Scientist: A phenylalanine sits among arginines on a helical face of our target, an HPt domain-containing protein from Robertkochia.

The target sequence is: MNTTDKTQRVNILKLFEYCLNDRENLKELLELLNERVEEFLASARMYLKAKDRFSIARVSHRLRNSLLMIEARGLLDFLDVIEHECQQLDSIVFLEKLLEDFEAEYRLVQADIQQQMKRLYA

The starting nanobody is: QVQLQESGGGLVQAGGSLRLSCAASGTIFNILAMGWYRQAPGKERELVAGITDDGNTGYADSVKSRFTISRDNAKNTVYLQMNSLKPEDTAVYYCAADDDSNNGNFYWGQGTQVTVSS

This is the structural model for those sequences.
């Protein structure tokens, strides 16, 4: 085990290997991932206003595979709780808070990704 | 493209039952979720019930305990059993399918009319 496990929120090395260690391809895929998370946040908030808990659950479920590729454990844990809360009758208040907490973790993940990318270009 | 064909709508008296069916066809990658939405005249389309490919369900509060959604993955078909129908259930019911090809947006059926008379 290495010291990166103590500070990292994500691991982009598996995705880098899928890109055949092509740094520009990796950058493009991470930008696409960022767009998918932003779309998730916008969609989930729209569905929350419409009280469509099912659509919140399905877009959360869809995002999971992308986050697994970078081992974003904190975000994945939030998605698990979000999907669970979507099944509860009085979930709307909890869902609003969960989306806020997901977004806060996501901003920390973005910073971690940026740091890891700098190391690949150094 | 995914095409959706609804069936099972009609006229029924309050307290009665109907069963809606919706079959998906066309170019299908992976239908993650299917469901039913409804729209009464002058109102916005609203969720009725949805089901994921792994069996998780969601229901609008207004229909919980009266409606049951189920899915036959082999036939790419979703069903809505509607019991204890009320006049406020009167609407056009639309089938929706979330296939991987459509970026989290639903494909929609043409709709089937459900009318509940008092």

How should I read the results?

Colleague: The structures and binding effects may be plausible, but all are computed rather than measured. Numbering is sequential along each chain, not an antibody scheme. Each mutant is built on and compared with the incumbent, the best design so far.

Scientist: What does Asp98Lys do in the binder's CDR3?

Colleague: Asp98 lies against target Arg58 and forms salt bridges with it and Arg62. Predicted binding is much weaker with lysine. No reliable pose emerges, probably because a positive charge now faces the arginines.

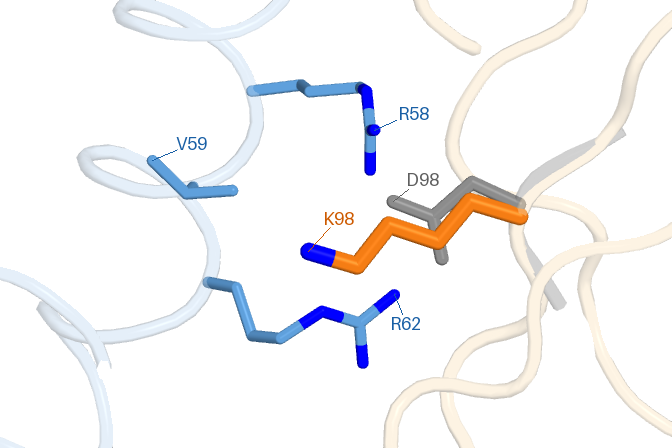
Asp98Lys overlaid on the earlier pose, with the old side chain gray, the new one orange, and target Arg58, Val59 and Arg62 blue. These views use one predicted model apiece and draw its polar contacts as dashes; some don't hold up in repeat predictions, and the text doesn't count them.

Scientist: And its neighbour, with Asp99Ala?

Colleague: Asp99 has no lasting target contact, and the change is predicted to be tolerated, without gain. Alanine makes none either. Binder Asp100 loses its salt bridge to target Arg62, suggesting that link is dispensable.

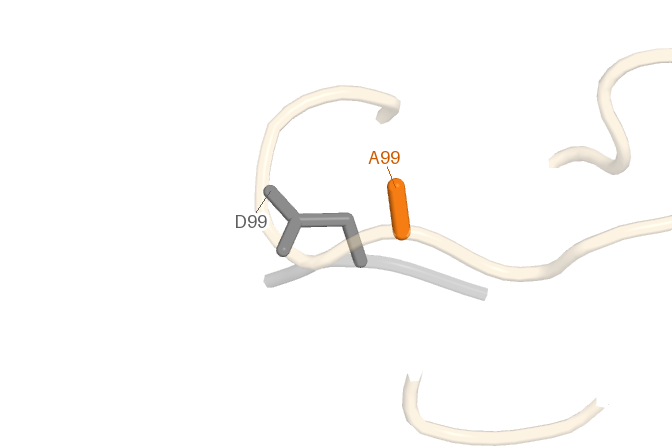
Asp99Ala, with no target residue close enough to draw.

Scientist: What about Asp98Trp?

Colleague: Trading the arginines' acidic partner for tryptophan ranks far lower. The model cannot place the binder confidently, plausibly because the charge pairing is gone.

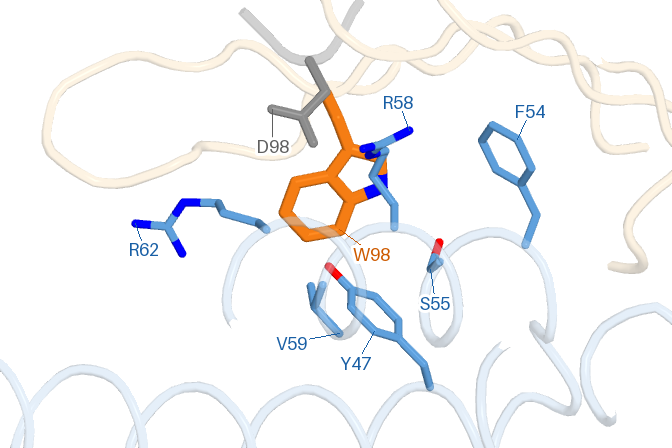
Asp98Trp with target residues including Phe54, Arg58 and Arg62.

Scientist: How does Asp54Asn fare in CDR2?

Colleague: Binder Asp54 has no consistent hold on the target, and the mutant ranks about level. Asparagine finds no partner either, so the charge seems unimportant here.

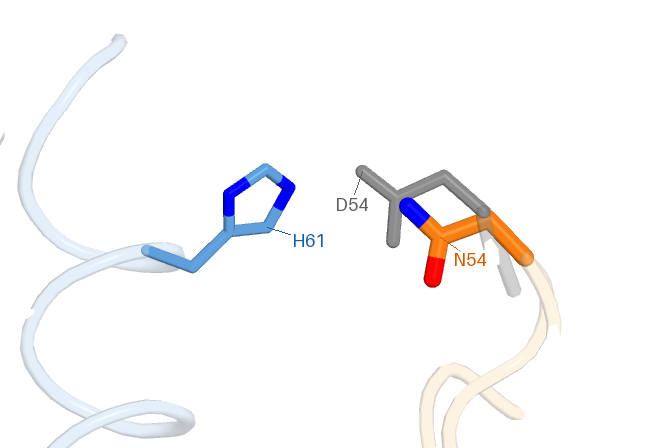
Asp54Asn near target His61.

Scientist: And Phe106Asp in CDR3?

Colleague: Phe106 rests against target Arg58. With aspartate, the nanobody is far less likely to bind, by the model, and has no dependable pose. An acid might seem suited to arginine, but this position probably needs the ring's broad packing surface.

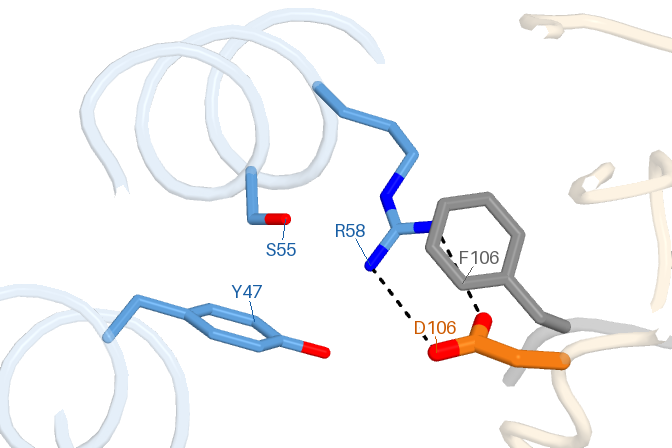
Phe106Asp with target Tyr47, Ser55 and Arg58.

Scientist: What happens with Asp98Met?

Colleague: This removes the carboxylate bridging target Arg58 and Arg62, and is predicted to be severely damaging. No convincing complex forms; a flexible, neutral chain apparently cannot replace the charge.

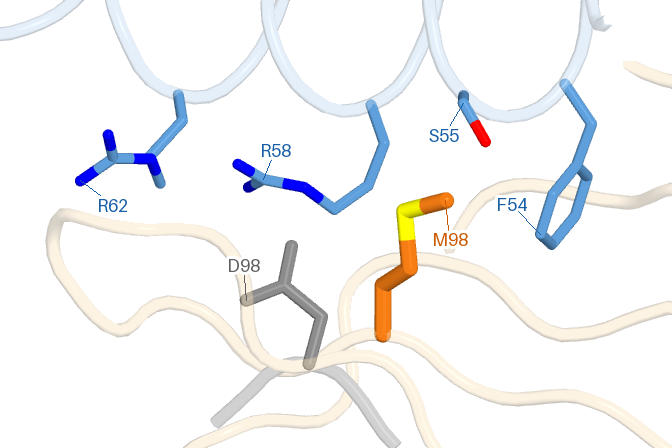
Asp98Met with target Phe54, Ser55, Arg58 and Arg62.

Scientist: What about Thr52Ile in CDR2?

Colleague: Thr52 contacts target Phe54. Predicted binding is stronger, and this mutant becomes the incumbent. Isoleucine reaches target Ala57, Arg58 and His61 as well, so wider nonpolar packing is the likely reason. Binder Asp53 gains a hydrogen bond to His61, and binder Asp54 settles against that histidine, though close to the like charge of target Glu83.

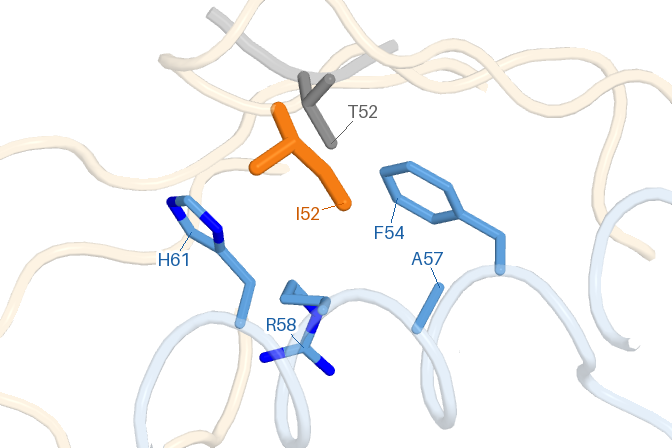
Thr52Ile with target Phe54, Ala57, Arg58 and His61.

Scientist: And Gly58Ile, in the same loop?

Colleague: Binder Gly58 only grazes target Phe54. The change is predicted to be advantageous and is carried forward with Ile52. The new side chain meets target Arg53, Phe54, Ala57, Cys86 and Gln87, probably filling space glycine leaves empty. Binder Leu32 also gains contact with target Arg58, and binder Tyr37 with Phe54.

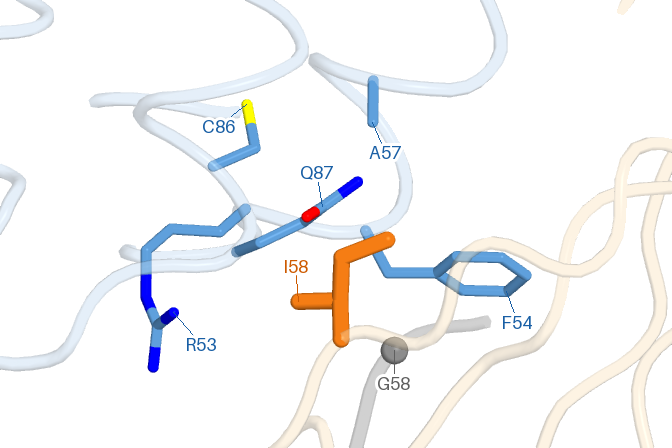
Gly58Ile with target Arg53, Phe54, Ala57, Cys86 and Gln87.

Scientist: What does Asp98Glu do?

Colleague: It lengthens the acid paired with target Arg58 and Arg62, and the mutant ranks lower. Glutamate keeps both salt bridges, but binder Leu32 loses contact with both arginines and binder Asp100 loses its bridge. New contacts appear, including a backbone hydrogen bond from binder Asp99 to Arg62, yet the extra length seems to unsettle the surrounding fit.

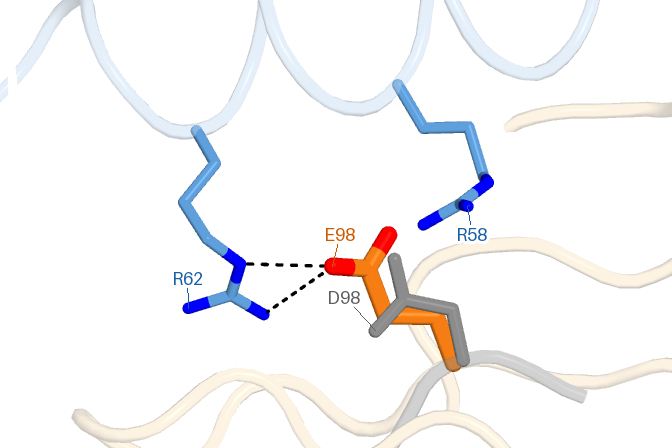
Asp98Glu with target Arg58 and Arg62.

Scientist: And Asp98Tyr?

Colleague: With tyrosine replacing that same salt-bridging aspartate, predicted binding is far weaker. The pose is uncertain, presumably because a bulky, neutral ring cannot balance the arginines.

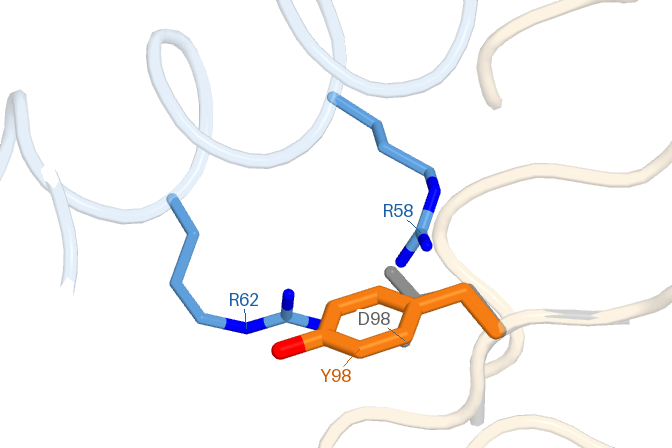
Asp98Tyr overlaid on the earlier pose, with target Arg58 and Arg62.

Scientist: How about Thr57Arg in CDR2?

Colleague: Thr57 just brushes target Gln87. The ranking hardly moves, so the incumbent stays. Arginine makes the same glancing contact, apparently gaining nothing from its length or charge.

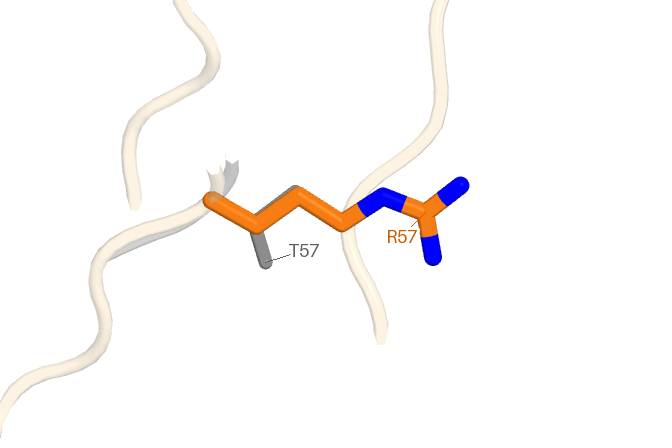
Thr57Arg, with no target residue near enough to show.

Scientist: What does Gly35Val do in CDR1?

Colleague: Gly35 lightly touches target Phe54. Valine makes the nanobody much less likely to bind, by the model. It does press against Phe54, but binder Tyr37 loses both its contact with that ring and its hydrogen bond to target Ser55. The added bulk probably crowds the space the ring occupies.

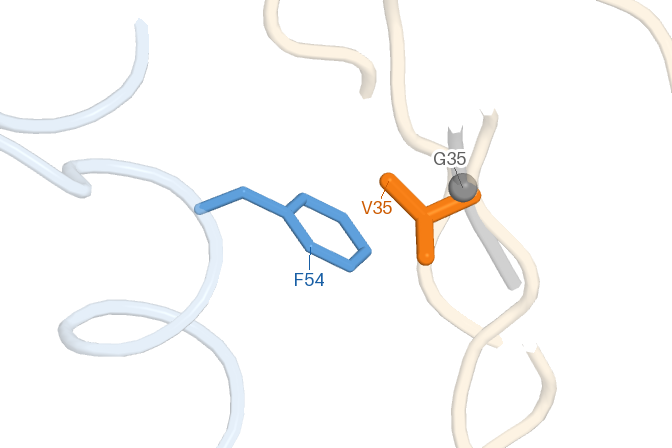
Gly35Val beside target Phe54.

Scientist: And Gly50Asp in CDR2?

Colleague: Gly50 also skims target Phe54. This mutant ranks far lower, with no trustworthy pose. Crowding, burying a charge beside the ring, or both could be responsible.

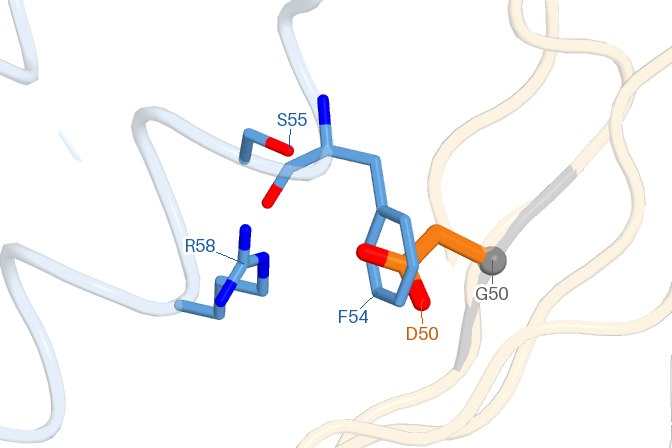
Gly50Asp overlaid on the earlier pose, with target Phe54, Ser55 and Arg58.

Scientist: What about Asp98Trp now that both isoleucines are present?

Colleague: Asp98 still bridges target Arg58 and Arg62, and the change is again predicted to be highly damaging. This time there is a pose, with tryptophan against target Phe54 and Arg58, and backbone hydrogen bonds from binder Ser101 and Asn102 to Arg62. These apparently cannot repay the lost salt bridges and the loss of Arg58's contacts with binder Leu32, Ile52 and Gly104.

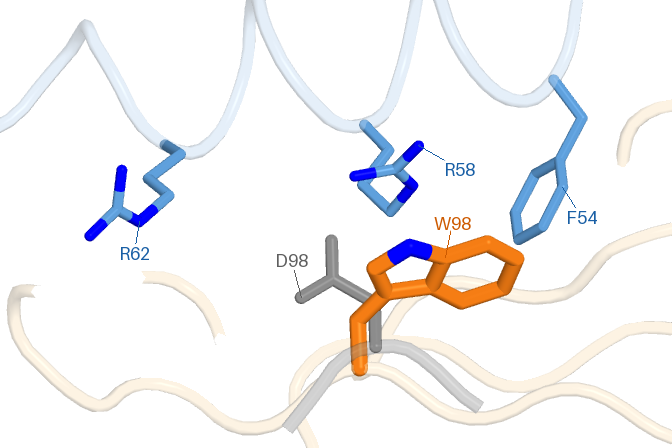
Asp98Trp with target Phe54, Arg58 and Arg62.

Scientist: How does Ile52Leu compare?

Colleague: Ile52 touches target Phe54, Ala57, Arg58 and His61. Predicted binding is about the same, so isoleucine stays. Leucine keeps all but Ala57, suggesting that nonpolar bulk matters more than exact branching.

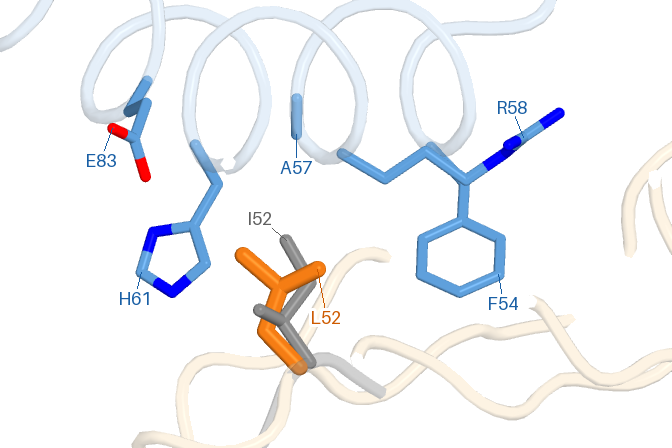
Ile52Leu with target Phe54, Ala57, Arg58, His61 and Glu83.

Scientist: And Asp54Ser?

Colleague: Binder Asp54 now lies against target His61, near Glu83. Serine is predicted to be tolerated, with no advantage, and is not kept. It scarcely reaches His61, so lost packing may offset any relief from charge repulsion.

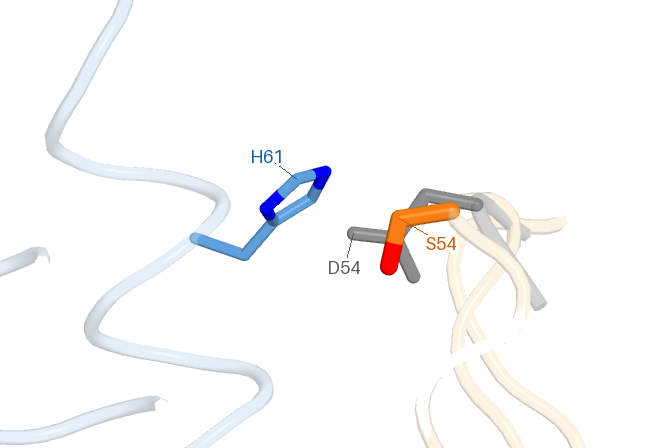
Asp54Ser near target His61.

Scientist: Which design is best overall?

Colleague: The one carrying Thr52Ile and Gly58Ile, which ranks far higher than the start and has a confidently predicted interface.

Its sequence is: QVQLQESGGGLVQAGGSLRLSCAASGTIFNILAMGWYRQAPGKERELVAGIIDDGNTIYADSVKSRFTISRDNAKNTVYLQMNSLKPEDTAVYYCAADDDSNNGNFYWGQGTQVTVSS

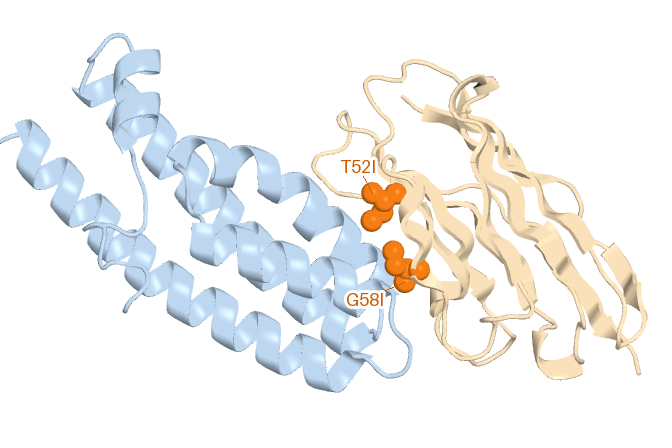
The final complex, with the target pale blue, the binder pale orange, and the Thr52Ile and Gly58Ile side chains as orange spheres.

Scientist: So what does this target want from a binder?

Colleague: The predictions favor nonpolar packing around target Phe54 and a precisely placed acid facing target Arg58 and Arg62. On the binder, that means isoleucine or leucine at 52, isoleucine at 58, aspartate at 98, and phenylalanine kept at 106. The framework contributes too in the model: Tyr37 hydrogen-bonds to target Asp52 and Ser55, and Asp61 pairs with target Arg53, though no mutant tests either position.

The changes tried at binder positions 54, 57 and 99 make little predicted difference. The model disfavors lengthening, neutralizing or reversing the acid at 98, putting an acid at 106, and filling the space beside Phe54 with valine at 35 or aspartate at 50, where it prefers glycine.